Questions about a minibinder for Spore-associated protein A

The target is Spore-associated protein A from Actinomycetes, possibly a single domain of it: MARTKRTLTVALAAAAVAATGFTGTAAAAPAAKLAGVRCVGTSFSGTLNTNMAICNSGYTVTMQDNGDLVLRRSNGSPCYASGTRAPGDASATFNKTLVGPPYLDINSVSQGQIGRVWGAHNFTQMGTNASVNNKGEFYVGYKKVGYC

The starting minibinder is: MSEEEEEEVRRLMREARRVKGLLEELERRGFAENEVFRALVMRFIRVSAKFLANPGEYRDEFVRALEEIRRGAEALQ

A model of the two together, with the target as the first chain:
């Protein structure tokens, strides 16, 4: 198999972005499915399945099949990663709350829940979805979790 | 705002955070669909917003509402 610079670059990029979160117990495989990612809109309030993304103005937040939830620029460079890793299919599920902070659970088919991304309500409104705006800012409810 | 007014706002917001904590605990215990609980939460949000927007005008309403919400939350436990 041809060992290419692209494989190493993807691995290095994933490791660098994980600085915003705590990585799992094992080194995660590089994101394998950047091509073929499907946009479901600019926000979601249910479950974002493997290789699905929210997208806005070229920015994407993708639930990758390596278990990492990654915000990327249009050129593919990462801005934020949840730092979660597991082989196989994964999902990010938005959990609505009335009082406590809303959150995403990052779940792996092979390992169960592998992480959580905390969000926030704001002063007068409940945060009811996760979203990405046209400035490349990723929100869970009203908390800016990551940005480009 | 005077220093005395600022201290009073801080004190009342500390009490509000204690009441919010009771509501958070009820939510964790599974009360999210309880109609009495939901009414307490909505009232808490409303009176907190009014107080923070105009503490002088809404102080007395806020104090009364916090006490009533606290008692209602404790009664559900």
């Amino acid at each position: 198999m041809a060992r290419t610079k692209r494989t190493l670059t993807v691995a290095l990029a994933a490791a660098a972005v994980a600085a915003t979160g705590f990585t799992g117990t094992a080194a995660a495989a590089p994101a394998a499915k950047l091509a073929g990612v499907r946009c479901v809109g600019t926000s979601f309030s249910g479950t974002l399945n493997t290789n699905m993304a929210i997208c806005n103005s070229g920015y994407t937040v993708t639930m990758q099949d390596n278990g990492d939830l990654v915000l990327r620029r249009s050129n593919g460079s990462p801005c934020y990663a949840s730092g979660t890793r597991a082989p196989g299919d994964a999902s990010a599920t938005f959990n609505k709350t009335l009082v406590g902070p809303p959150y995403l659970d990052i779940n792996s088919v092979s390992q169960g829940q592998i992480g959580r991304v905390w969000g926030a309500h704001n002063f007068t409104q409940m945060g009811t979805n996760a979203s990405v705006n046209n400035k490349g800012e990723f929100y869970v409810g009203y908390k800016k979790v990551g940005y480009c | 705002m005077s220093e005395e007014e600022e201290e009073e706002v801080r004190r009342l917001m500390r009490e509000a955070r204690r009441v919010k904590g009771l509501l958070e605990e009820l939510e964790r215990r599974g009360f999210a669909e309880n109609e009495v609980f939901r009414a307490l939460v909505m009232r808490f949000i409303r009176v907190s917003a009014k107080f923070l927007a105009n503490p002088g005008e809404y102080r007395d309403e806020f104090v009364r509402a916090l006490e009533e919400i606290r008692r209602g939350a404790e009664a559900l436990q």

Every structure and every effect on binding described here comes from a computer prediction, not a laboratory test.

1. After Glu27 to Lys, how well is the binder predicted to bind? Probably less well than before. Glu27, in the binder's first helix, hydrogen-bonds to the backbone of the target's Leu98, Val99 and Gly100 and lies against the first two. With lysine there, the binder cannot be placed reliably. A carboxylate can accept hydrogen bonds from several backbone NH groups, whereas lysine's positive tip only donates, so the substitution likely removes an anchor on this target loop. Glu27 stays.

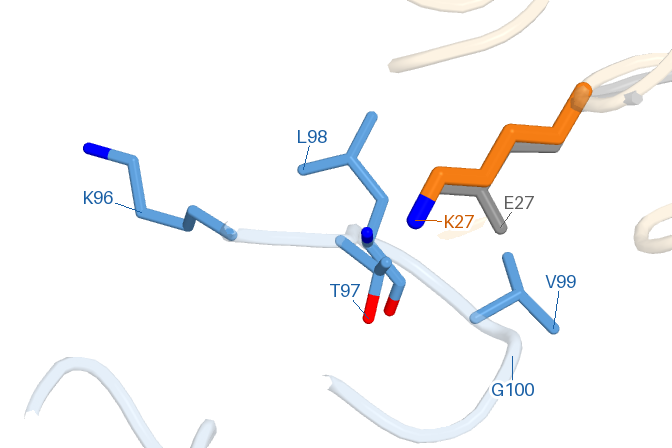
Glu27 to Lys, laid onto the earlier pose beside target residues Lys96 to Gly100, with the old side chain gray, the new one orange and the target's residues blue. In every panel, a dashed line is a polar contact in that particular model; the text counts only contacts that most of the models share.

2. What does Leu52 to Trp do to predicted affinity for the target? It reduces it. Leu52, in the binder's second helix, only grazes the target's Phe123. A larger side chain could in principle reach further toward that ring, but the tryptophan variant has no dependable position on the target. The bulky indole may not fit here, though so faint an original contact explains little. The starting design is kept.

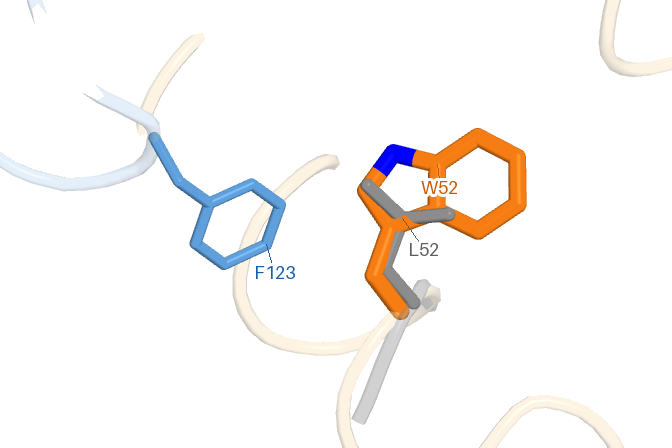
Leu52 to Trp, laid onto the earlier pose, with the target's Phe123.

3. Which label fits the predicted effect of Ala49 to Met: beneficial, detrimental or neutral? Detrimental. Ala49, in the binder's second helix, rests against the target's Thr124, and with methionine the binding arrangement becomes uncertain. Where a lone methyl group already reaches the target, there may be little room for a longer chain. Alanine is retained.

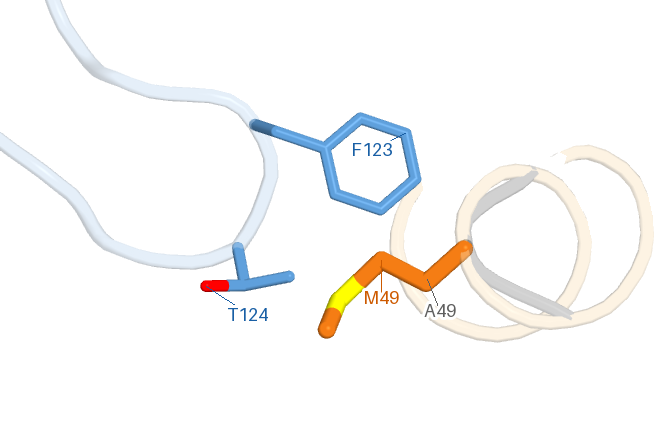
Ala49 to Met, laid onto the earlier pose, with the target's Phe123 and Thr124.

4. How do Ala32 to Val and Phe37 to Leu together affect the binder's computed affinity? It decreases. Ala32, in a loop of the binder, just brushes the target's Leu98, while Phe37 in the second helix packs against it. No clear complex emerges for the variant. Leucine may cover Leu98 less well than the broad phenyl ring, or branched valine may strain the loop. The effects cannot be separated, and neither substitution is kept.

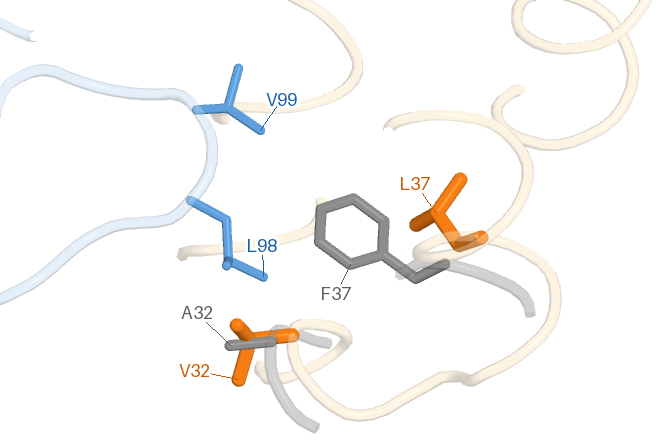
Ala32 to Val and Phe37 to Leu, laid onto the earlier pose, with the target's Leu98 and Val99.

5. Do Arg43 to Ser and Lys50 to Arg strengthen predicted binding? No, it gets weaker. Both positions are in the binder's second helix, and neither original residue touches the target consistently, yet the variant's placement is doubtful. The contacts do not explain this. Serine favors a helix less than arginine does, but that is only a possible cause. The starting sequence remains the best design so far.

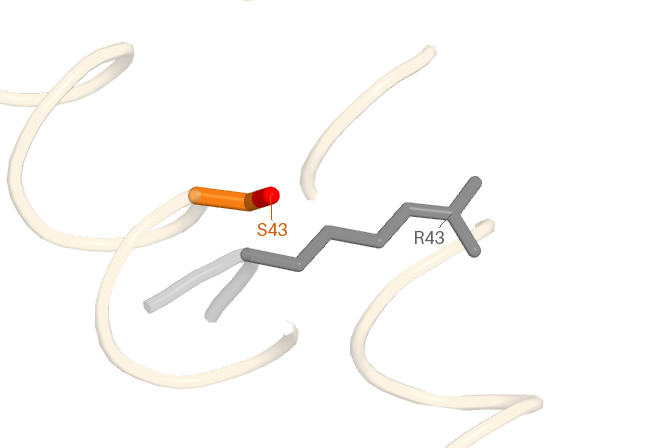
Arg43 to Ser, with no target residue close enough to be drawn.

6. With Lys20 to Arg and Glu24 to His, how well is the binder expected to bind? Probably better than before. Both lie in the binder's first helix. Lys20 hardly reaches the target's Val99, whereas Arg20 hydrogen-bonds to that residue's backbone and lies against the target's Phe123. His24 sits against the target's Val99 and Gly100, as Glu24 did. The binder also shifts, bringing its Ile45 onto the target's Met126.

Arginine's flat guanidinium group can both donate hydrogen bonds and rest on an aromatic ring, which plausibly suits this spot. This step alone cannot divide the credit between the substitutions. Both are carried forward in the new best design so far.

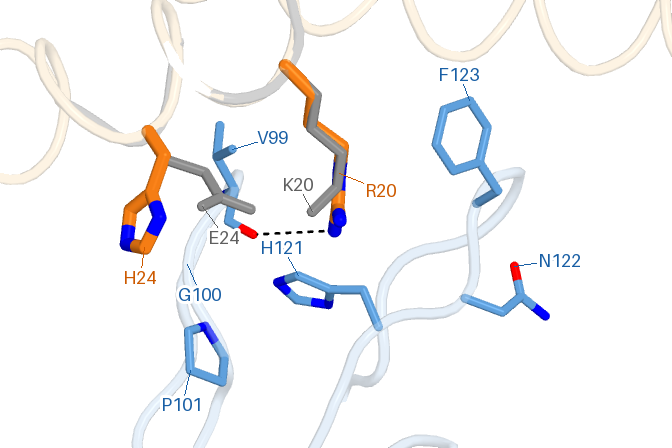
Lys20 to Arg and Glu24 to His, with the old binder laid onto the new pose, beside the target's Val99 to Pro101 and His121 to Phe123.

7. What do Glu27 to Lys and Val41 to Pro do to modelled affinity? They reduce it greatly. The binder's Glu27 still holds the backbone of the target's Leu98 to Gly100, and Val41, in the second helix, nestles against the target's Val99. The variant finds no convincing position. Lysine alone was unfavorable in step 1, and proline, which lacks a backbone NH, tends to kink a helix. Either could contribute, and both are dropped.

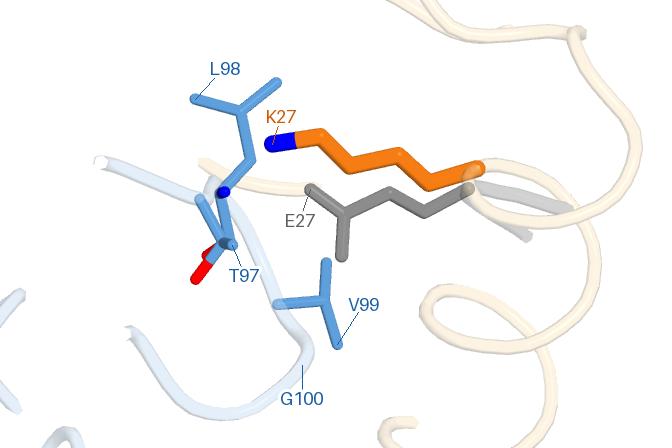
Glu27 to Lys, laid onto the earlier pose, with target residues Thr97 to Gly100.

8. Is the pairing of Ala16 to Ile with Arg38 to Ile predicted to be beneficial, detrimental or neutral? Detrimental. In the best design so far, Ala16 in the first helix meets the target's Phe123, and Arg38 in the second lies along the target's Leu98. With both isoleucines, the prediction does not settle on a trustworthy complex. Isoleucine branches close to the backbone, so it might crowd Phe123 from position 16 or fall short of Leu98 from position 38. Which matters is unresolved, and neither is adopted.

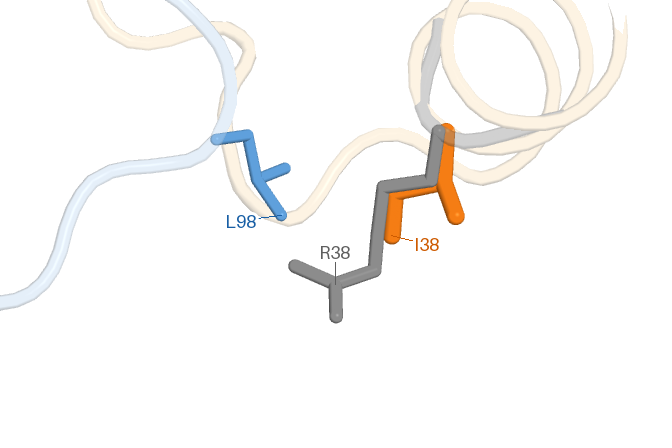
Arg38 to Ile, with the target's Leu98.

9. What is the effect of Arg20 to His on predicted affinity? It decreases sharply. The binder's Arg20 bridges two stretches of the target, bonding to the backbone of Val99 while leaning on Phe123. With histidine, the binder has no reliable placement. Histidine is shorter and usually uncharged, so it probably cannot span the same gap. Arg20 stays.

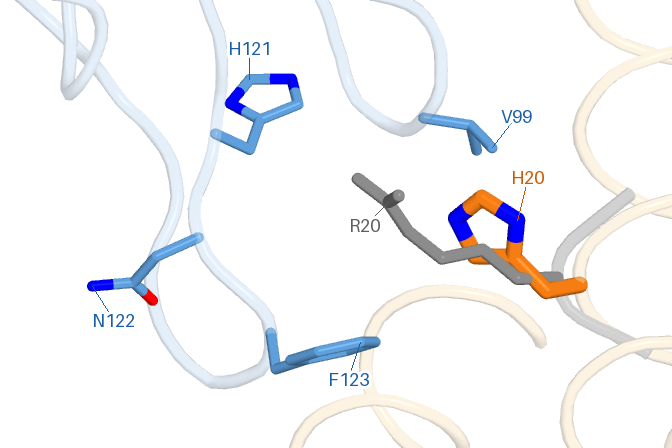
Arg20 to His, with the target's Val99, His121, Asn122 and Phe123.

10. Do Arg20 to Glu and Glu27 to Val strengthen binding in the model? No, it gets much weaker. These substitutions replace both binder residues that hydrogen-bond to the target backbone around Val99, and the resulting complex is uncertain. Glutamate at 20 reverses the charge and cannot donate as arginine does, while valine at 27 has no polar group at all. Both are plausible causes, with their shares unknown. The best design so far is unchanged.

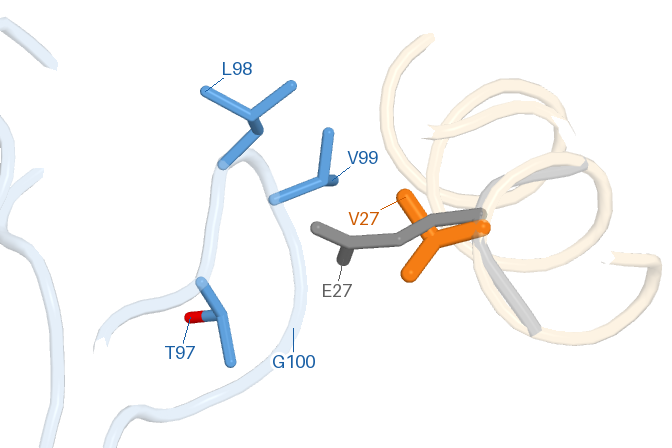
Glu27 to Val, laid onto the earlier pose, with target residues Thr97 to Gly100.

11. After Leu23 to Val, how well is the binder predicted to bind? Probably far less well than before. Leu23, in the binder's first helix, makes a nonpolar contact with the target's Val99, and the valine variant cannot be positioned with any assurance. Valine is also hydrophobic, but it is shorter and less comfortable in a helix, so it may leave a gap beside Val99 or loosen the helix. Leucine is kept.

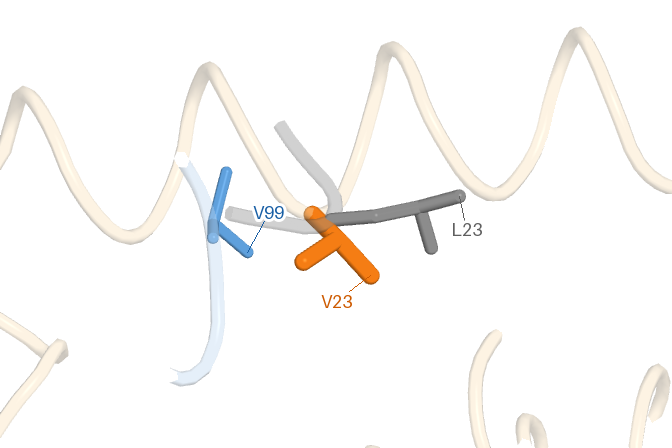
Leu23 to Val, with the target's Val99.

12. What does Arg38 to Tyr do to computed affinity? It raises it. Position 38, in the binder's second helix, touches the target's Leu98 both before and after, so no new partner accounts for the gain. A broad, rigid ring may simply cover a leucine better than a flexible, charged chain does. The isoleucine in step 8 offered no such ring, though it was not tested alone. Tyr38 joins the best design so far.

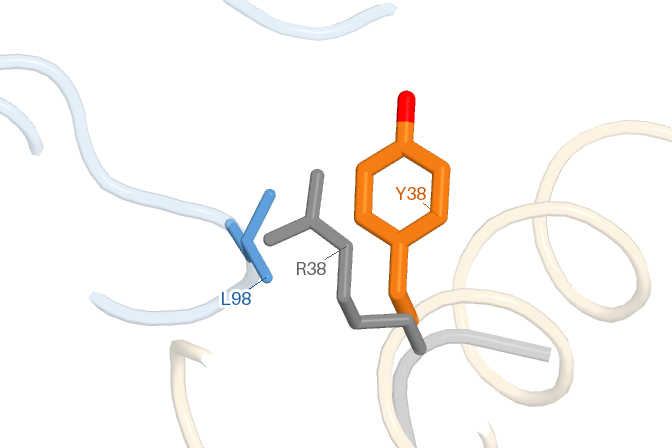
Arg38 to Tyr, with the target's Leu98.

13. Should Glu27 to Phe be called beneficial, detrimental or neutral for predicted binding? Strongly detrimental. The binder's Glu27 both packs against the target's Leu98 and Val99 and bonds to the backbone from Leu98 to Gly100. Phenylalanine could offer only the packing, and the variant yields no credible arrangement. Together with the lysine and valine variants, this suggests that accepting hydrogen bonds is what counts here, despite the hydrophobic neighbors. Glu27 remains.

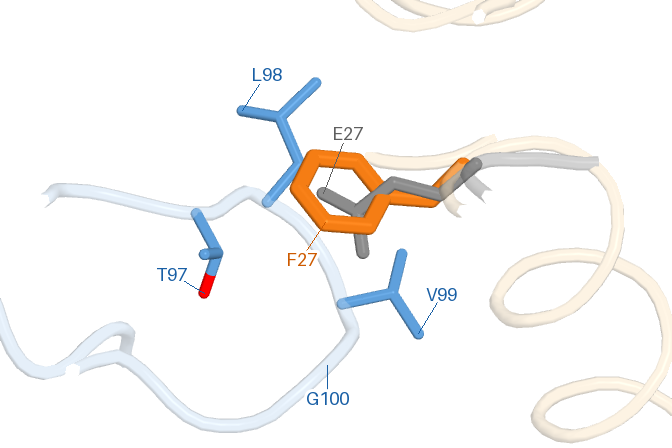
Glu27 to Phe, laid onto the earlier pose, with target residues Thr97 to Gly100.

14. How does His24 to Glu affect modelled affinity? It decreases. This restores the binder's original residue, which touches the target's Val99 and Gly100 just as histidine does, so the contacts leave the difference unexplained. A mostly neutral ring may suit that uncharged surface better than a carboxylate. The reversal shows that His24 helps in the present design, and suggests that it shared in the gain at step 6. It is retained.

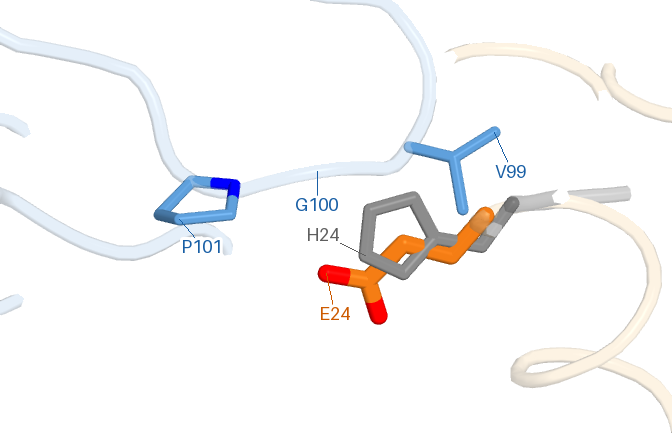
His24 to Glu, with the target's Val99, Gly100 and Pro101.

15. Does Phe44 to Tyr strengthen predicted binding? No, it gets weaker. Phe44, in the binder's second helix, packs against the target's Phe123, while Tyr44 makes only glancing contact with it. The sole chemical difference is a hydroxyl group, which may be awkward to accommodate in this nonpolar setting and may displace the ring. Phe44 stays.

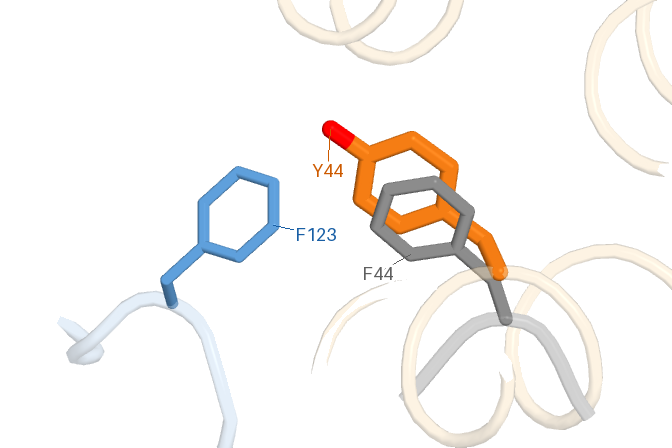
Phe44 to Tyr, with the target's Phe123.

16. With Ile45 to Tyr, how well is the binder expected to bind? Probably far better than before. Ile45, in the binder's second helix, touches the target's Thr124 and Met126. Tyr45 keeps those partners, adds Phe123 and Gln125, and hydrogen-bonds to the backbone of the target's Leu98. The ring appears to spread along one stretch of target loop while the hydroxyl reaches the other. Unlike at position 44, that hydroxyl seems to find a partner. Tyr45 is carried forward.

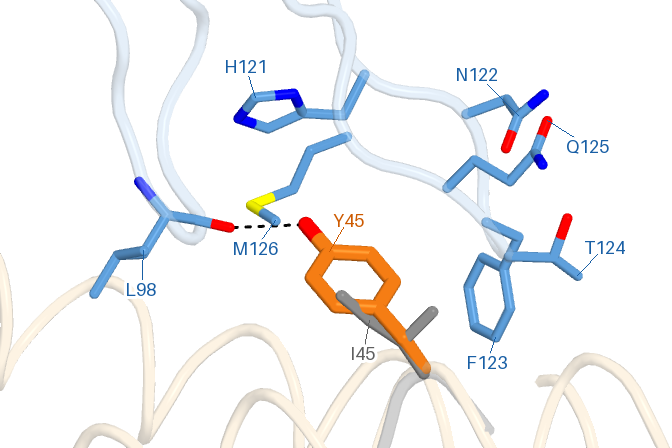
Ile45 to Tyr, with the target's Leu98 and His121 to Met126.

The best design overall combines Lys20 to Arg, Glu24 to His, Arg38 to Tyr and Ile45 to Tyr. It is predicted to bind far better than the starting design, and its interface is modelled with confidence.

Its sequence is: MSEEEEEEVRRLMREARRVRGLLHELERRGFAENEVFYALVMRFYRVSAKFLANPGEYRDEFVRALEEIRRGAEALQ

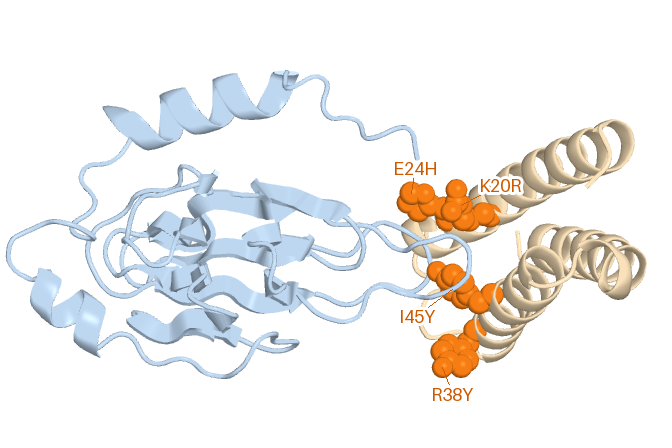
The whole final complex, with the target pale blue, the binder pale orange and the side chains that differ from the start as orange spheres.

What, then, does this target want from a binder? The predictions favor one that grips two stretches of loop, around Leu98 to Gly100 and Phe123 to Met126. On the first, they favor the binder's Glu27 as a hydrogen-bond acceptor for the backbone, surrounded by close packing. The binder's Phe37, Tyr38 and Val41 cover the target's Leu98, while Leu23, His24 and Val41 meet its Val99. A ring is preferred to the original charged chain at both 24 and 38.

On the second stretch, the target's Phe123 is surrounded by the binder's Met13, Ala16, Arg17, Arg20, Phe44, Tyr45 and Ser48. The binder's small Ala49 meets Thr124, and its Met42 meets Met126. Arginine is the favored residue at 20, although in the final complex it keeps only its Phe123 contact and not its bond to Val99. Tyrosine at 45 joins the two stretches, with a ring for packing and a hydroxyl for the target backbone.

The predictions argue against replacing Glu27 with a positive or nonpolar residue, shortening Arg20 or Leu23, returning His24 to glutamate, adding a hydroxyl to Phe44, or adding bulk at 49 or 52. Proline within a contact helix is also suspect, though it was never tested alone.